User: The target is the large ribosomal subunit protein eL19 domain-containing protein from unclassified Candidatus Micrarchaeota.

Target sequence: MTVQTIKRLAAKVLKCGENRVRIVDLAKARDSLTTDDVRGLIKEGAIQLKPSVGQSRAKARFKAERRNAGRRRGEGSRKGTYYAKHTLKQRWMKKARSQRGLLHQLKPRLVEGAYAKLYKMVKGNNFKAKRQLVLYVEENKLLK

Starting nanobody, numbered sequentially: EVQLVESGGGLVQAGGSLRLSCVASGIGANLDLMAWYRQPPGNERDWVATISERRRNYADSVKGRFTVSRDNAKNTLYLQMNSLEPEDTATYYCWDLLNVIWGQGTLVTVSS

In silico complex, binder last:
């Protein structure tokens, strides 16, 4: 699936413009076959909506107007930064847990030493998705 | 939920041939990363072959005699077994590596 097609589907799901779609993990996004796959990638954080901070003149003007009225700065900008930061961390953790779950299920069928090696590789973020983990296992003949 | 059903097993004399089938069904079923295993009587399951989009790999004991293939239109994985030997006697299972799902198995008996 092309990058343009992926952005078009993600924009539909997120109900935003295509130019606001960011693909964090391009290789994983290209493995997508359906709109449901794109929804999953959005939940995982491999595809995300770009922050609007500093991109909307109307929003910046509105905030300046409220500050001029003597009001305290709100938590809105703080929330935006917090959300983006925690979203990236949450996506990394979810990816690692998914791969470790698969690896545990494969463990009885792995040659000696392979589980420990693969566990370290998952921790080191060496695999883009479960598919790549399984492909590595097959390619390196780690099944018994 | 994915389901795998093996078929094509039976009794065959040494030197003979069989073709096993594994039909995948259910939501999310595909033949992307699949393997064949076999369980000889009284033993653990042993790896036989793996198929992916790019590669087919075989255990040394079956290289040159067994061929794995698939027909995506029929959602069916195949194992062509030629030059069968009594040591090939086992229950054969297909395995979906990504979903971690096994079939029920099909028995192959190779007589002398």
């Amino acid at each position: 699936m092309t990058v343009q097609t992926i952005k078009r589907l993600a924009a539909k799901v997120l109900k935003c413009g295509e130019n606001r779609v960011r693909i964090v993990d391009l290789a994983k996004a290209r493995d997508s076959l359906t709109t449901d796959d794109v929804r999953g990638l959005i939940k995982e954080g491999a595809i995300q909506l770009k922050p609007s901070v500093g991109q909307s003149r109307a929003k910046a003007r509105f905030k300046a107007e409220r500050r001029n009225a003597g009001r305290r700065r709100g938590e809105g900008s703080r929330k935006g930064t917090y959300y983006a930061k925690h979203t990236l961390k949450q996506r990394w953790m979810k990816k690692a847990r998914s791969q470790r779950g698969l690896l545990h299920q494969l463990k009885p069928r792995l040659v000696e030493g392979a589980y420990a090696k693969l566990y370290k590789m998952v921790k080191g973020n060496n695999f883009k998705a479960k598919r790549q983990l399984v492909l590595y296992v097959e390619e390196n003949k780690l099944l018994k | 939920e994915v389901q795998l059903v093996e078929s094509g097993g039976g009794l065959v004399q040494a030197g003979g041939s069989l073709r096993l089938s594994c039909v995948a069904s259910g939501i999310g079923a595909n033949l992307d990363l699949m393997a064949w295993y076999r369980q000889p009587p009284g033993n653990e399951r042993d790896w036989v072959a793996t198929i992916s989009e790019r590669r087919r790999n075989y255990a040394d004991s079956v290289k040159g005699r067994f061929t794995v293939s698939r027909d995506n239109a029929k959602n069916t994985l195949y194992l062509q077994m030629n030059s069968l030997e009594p040591e090939d006697t086992a229950t054969y299972y297909c395995w979906d590596l990504l979903n971690v799902i096994w079939g029920q198995g099909t028995l192959v008996t190779v007589s002398s």

Model: All structures and binding effects discussed here are computed, not measured.

User: The binder's Asp32, in CDR1, forms a salt bridge with the target's Arg131. Is binding preserved with serine in place of Asp32?

Model: No, predicted binding is greatly reduced, and the mutant has no reliable pose. Serine is neutral, so losing the charge pair is the likely cause.

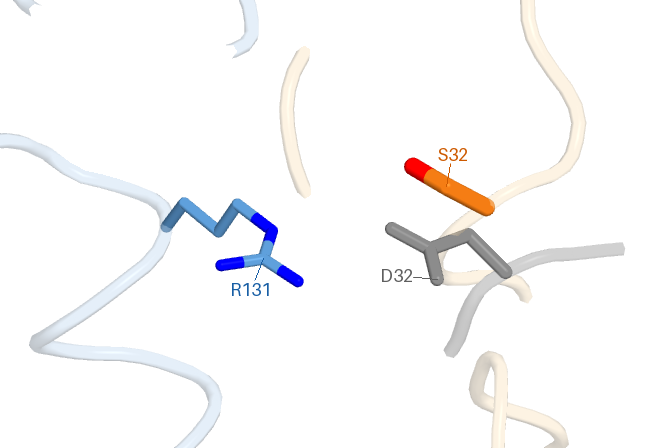
Serine in place of Asp32 near target Arg131, with the old side chain gray, the new one orange and target residues blue. Each close-up shows one of several predicted models, with close polar atoms joined by dashes; the text follows the consensus of the predictions, so the two can differ.

User: Leu98, in CDR3, rests against the target's Lys130, Arg131 and Val134. What does phenylalanine in place of Leu98 do?

Model: Decline, and a large predicted one. No convincing complex emerges, perhaps because the rigid ring cannot fit where leucine does.

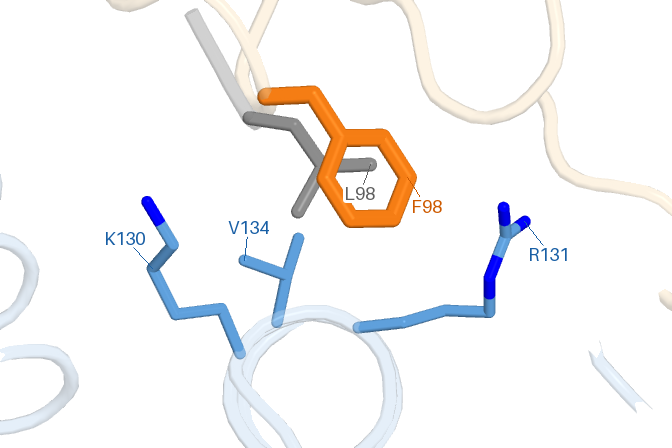
Phenylalanine in place of Leu98, overlaid on the incumbent's pose, with target Lys130, Arg131 and Val134.

User: Leu33 in CDR1 contacts the target's Val134 and Leu135, and Thr50 in CDR2 contacts its Glu138. With methionine in place of Leu33 and arginine in place of Thr50, how does binding compare with the incumbent, the best design so far?

Model: It is predicted to be far weaker, with the binder's placement uncertain. Arginine may be too bulky despite complementing Glu138, or flexible methionine may pack poorly; the effects cannot be separated.

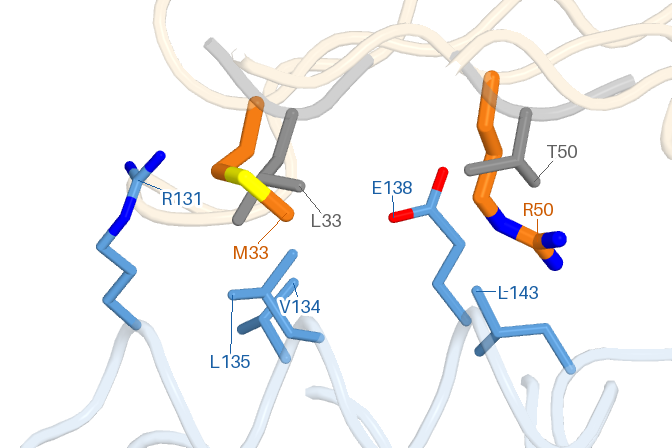
Methionine in place of Leu33 and arginine in place of Thr50, with target Arg131, Val134, Leu135, Glu138 and Leu143.

User: Would leucine in place of Asp32, the partner of the target's Arg131, destabilise the complex?

Model: Yes, severely, according to the prediction, which finds no dependable pose. Since neither small polar serine nor hydrophobic leucine substitutes, the negative charge probably matters.

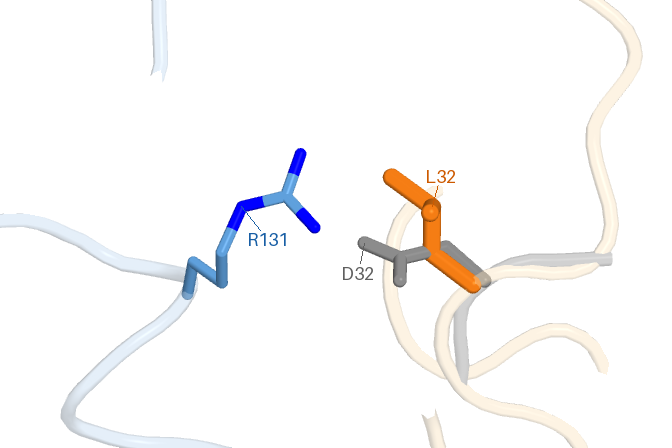
Leucine in place of Asp32, overlaid on the incumbent's pose, with target Arg131.

User: Ser52, in CDR2, only grazes the target's Leu135 and Glu138. Would leucine in place of Ser52 help or hurt?

Model: Hurt, in the prediction. Leucine lies against Glu138, and the binder's Arg55 gains a salt bridge with target Glu139. However, binder Asn57 loses a hydrogen bond to Glu138, and Leu98 loses contact with Val134. The added bulk seems to shift the binder.

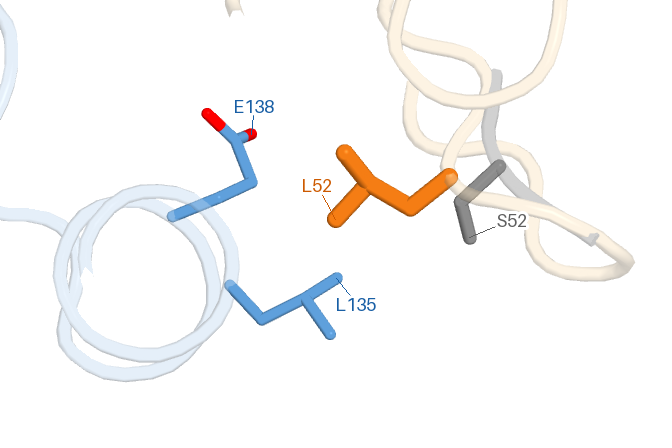
Leucine in place of Ser52, with the old binder overlaid on the new pose, beside target Leu135 and Glu138.

User: Asn57, in CDR2, hydrogen-bonds to the backbone and side chain of the target's Glu138. True or false: arginine in place of Asn57 makes binding less tight.

Model: False; predicted binding is roughly equal, and the incumbent stays. Arginine keeps the backbone bond, forms a salt bridge with Glu138 and packs against it and Lys141, while binder Asp32 adds packing with Arg131. The salt bridge may merely compensate for the lost side-chain hydrogen bond.

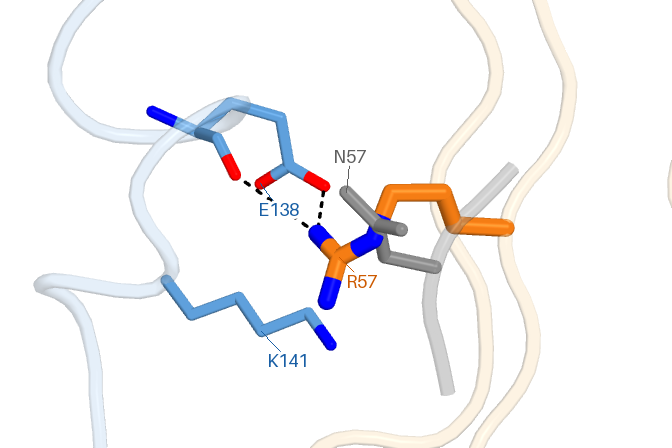
Arginine in place of Asn57, with target Glu138 and Lys141.

User: In CDR3, Leu97 touches the target's Val134 and Val100 its Gln105. Is binding preserved with proline in place of Leu97 and isoleucine in place of Val100?

Model: No, predicted binding falls sharply, leaving no trustworthy pose. Proline could distort the loop, although isoleucine may contribute too.

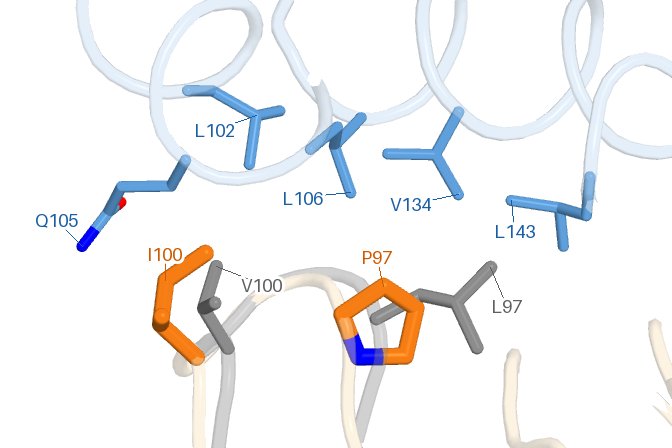
Proline in place of Leu97 and isoleucine in place of Val100, overlaid on the incumbent's pose, with target Leu102, Gln105, Leu106, Val134 and Leu143.

User: Give a verdict on the effect of threonine in place of Val100, which sits against the target's Gln105.

Model: Improvement, as predicted, so this mutant becomes the incumbent. Threonine keeps the Gln105 contact. It has valine's branched shape, and its hydroxyl may suit that polar neighbour, though no new hydrogen bond appears.

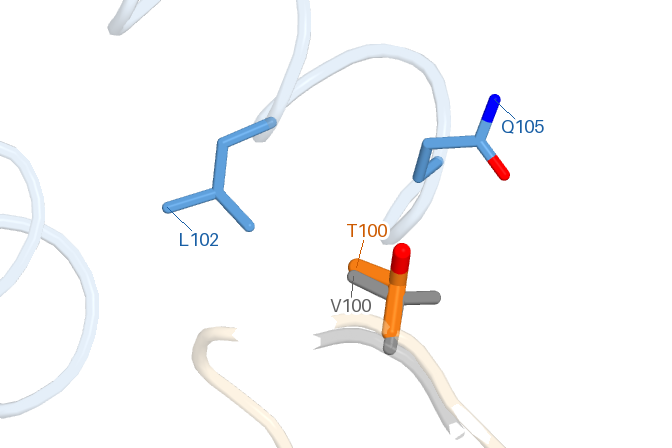
Threonine in place of Val100, with target Leu102 and Gln105.

User: Arg55, in CDR2, contacts the target's Glu138 and forms a salt bridge with Glu139, while Asn57 hydrogen-bonds to Glu138. How does binding compare with glycine in place of Arg55 and isoleucine in place of Asn57?

Model: It is modelled as much weaker, without a settled pose. Removing both polar side chains probably leaves the glutamates short of partners, but neither mutation can be singled out.

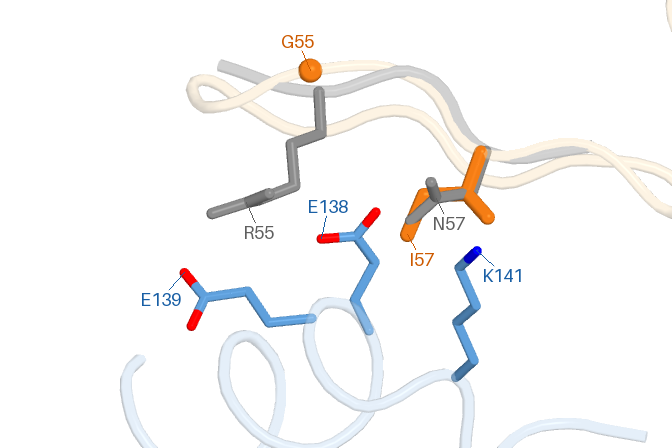
Glycine in place of Arg55 and isoleucine in place of Asn57, overlaid on the incumbent's pose, with target Glu138, Glu139 and Lys141.

User: Would you expect serine in place of Thr100, which touches the target's Gln105, to destabilise the complex?

Model: Yes, the expected loss is large, and the pose becomes unreliable. Serine retains the hydroxyl but lacks the branch shared by threonine and valine, suggesting that shape matters more than polarity here.

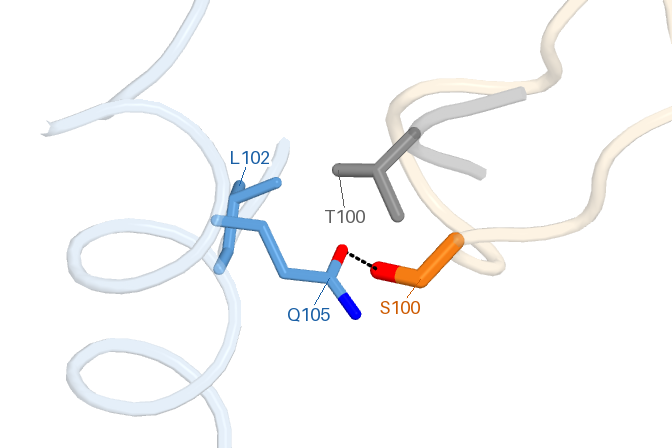
Serine in place of Thr100, with target Leu102 and Gln105.

User: Leu33 lies on the target's Val134 and Leu135. Would isoleucine in place of Leu33 help or hurt?

Model: Help, by the prediction, and this is the new incumbent. Isoleucine keeps both contacts and also reaches Glu138. Elsewhere, binder Asp32 packs against Arg131, and binder Arg54 gains a salt bridge with Glu139. Branching nearer the backbone may seat the binder better on this hydrophobic patch.

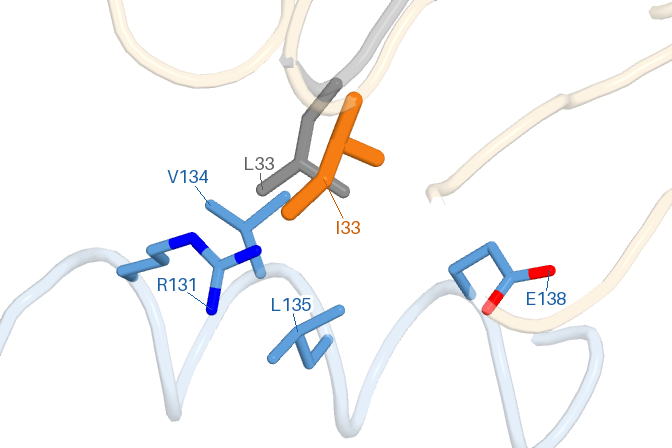
Isoleucine in place of Leu33, with target Arg131, Val134, Leu135 and Glu138.

User: Leu97 contacts the target's Val134, and Thr100 its Gln105. True or false: isoleucine in place of Leu97 with valine in place of Thr100 binds less tightly than the incumbent.

Model: False; it is predicted to bind more tightly, and both mutations carry forward. The partners are unchanged, so contacts don't explain the gain. Threonine's earlier advantage over valine hints that Ile97 is responsible, but no mutant isolates it.

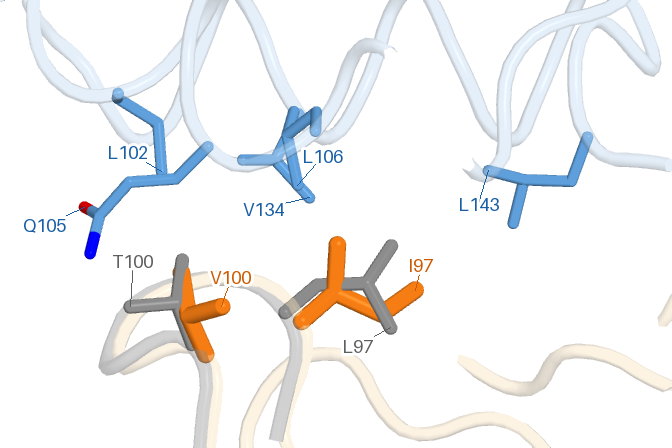
Isoleucine in place of Leu97 and valine in place of Thr100, with target Leu102, Gln105, Leu106, Val134 and Leu143.

User: Ala29, in CDR1, has no persistent target contact. Is binding preserved with serine in place of Ala29?

Model: Yes, predicted binding is essentially preserved, and the incumbent stands. Serine makes no lasting contact either, so its hydroxyl presumably adds little.

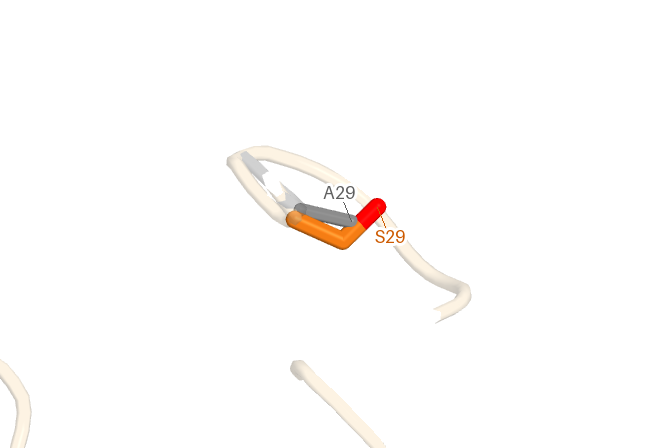
Serine in place of Ala29, with the old binder overlaid on the new pose and no target residue close enough to draw.

User: Neither Arg56 in CDR2 nor Asn99 in CDR3 steadily touches the target. What is the effect of lysine in place of each?

Model: Negligible, as computed, so neither is kept. Both lysines also lack steady contacts, which probably explains the tolerance.

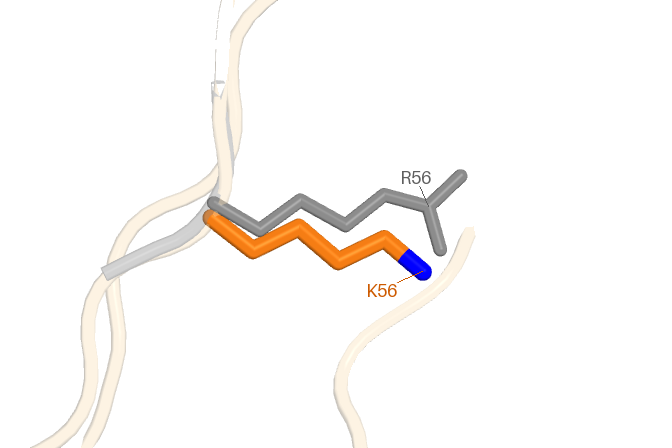
Lysine in place of Arg56, with no target residue close enough to draw.

User: In the incumbent, Arg55 lies against the target's Glu138 and Glu139. How does binding compare with tyrosine in place of Arg55?

Model: It is predicted to be weaker, so the incumbent remains. Tyrosine keeps both contacts and hydrogen-bonds to the backbone of target Leu135 and Glu139. But the binder loses Arg54's salt bridge with Glu139, Asn57's side-chain hydrogen bond to Glu138 and Tyr37's packing against Lys144. A neutral ring seems to suit this acidic patch less well and to disturb other contacts.

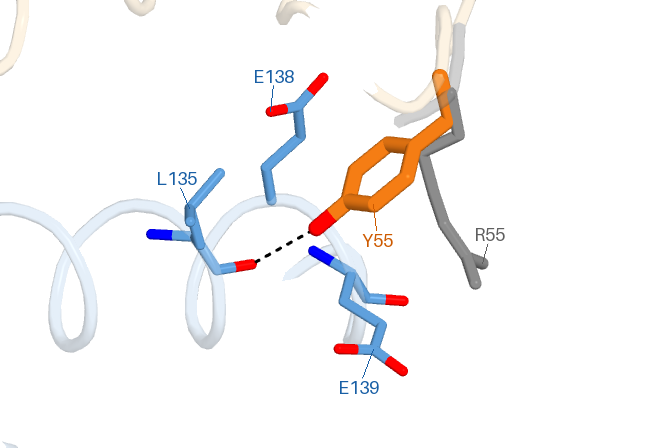
Tyrosine in place of Arg55, with target Leu135, Glu138 and Glu139.

User: Which design is best overall, and what does this target want from a binder?

Model: The best has isoleucine in place of both Leu33 and Leu97, with position 100 back to valine. Its predicted binding is far better than the start's, and its modelled interface is moderately confident.

Final sequence: EVQLVESGGGLVQAGGSLRLSCVASGIGANLDIMAWYRQPPGNERDWVATISERRRNYADSVKGRFTVSRDNAKNTLYLQMNSLEPEDTATYYCWDILNVIWGQGTLVTVSS

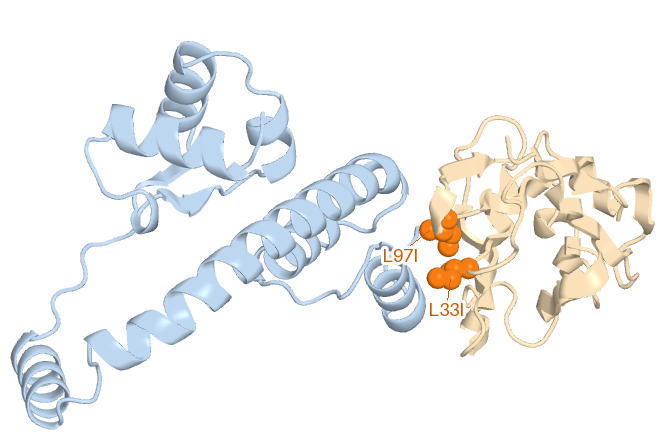
The final complex, with the target pale blue, the binder pale orange and side chains that differ from the start as orange spheres.

The predictions favor branched aliphatic side chains on the target's helical surface: binder Ile33 on Val134 and Leu135, Ile97 on Val134, and Leu98 on Lys130 and Arg131. Binder position 100 suits valine or threonine against Gln105.

Around these, they favor complementary charges and hydrogen bonds. Binder Asp32 pairs with target Arg131, as does Glu53 in the final model. The target's Glu138 and Glu139 are met by binder Arg54, Arg55, a small Ser52 and asparagine or arginine at 57. The binder's aromatic Tyr37, Trp47, Trp95 and Trp102, never varied, together cover target Leu106, Arg109, Lys141, Leu143 and Lys144.

The predictions argue against losing the charge at binder position 32, and against leucine at 52, tyrosine at 55, phenylalanine at 98 or serine at 100. Met33 with Arg50, Gly55 with Ile57, and Pro97 with Ile100 are disfavored as pairs, with the individual culprits unknown.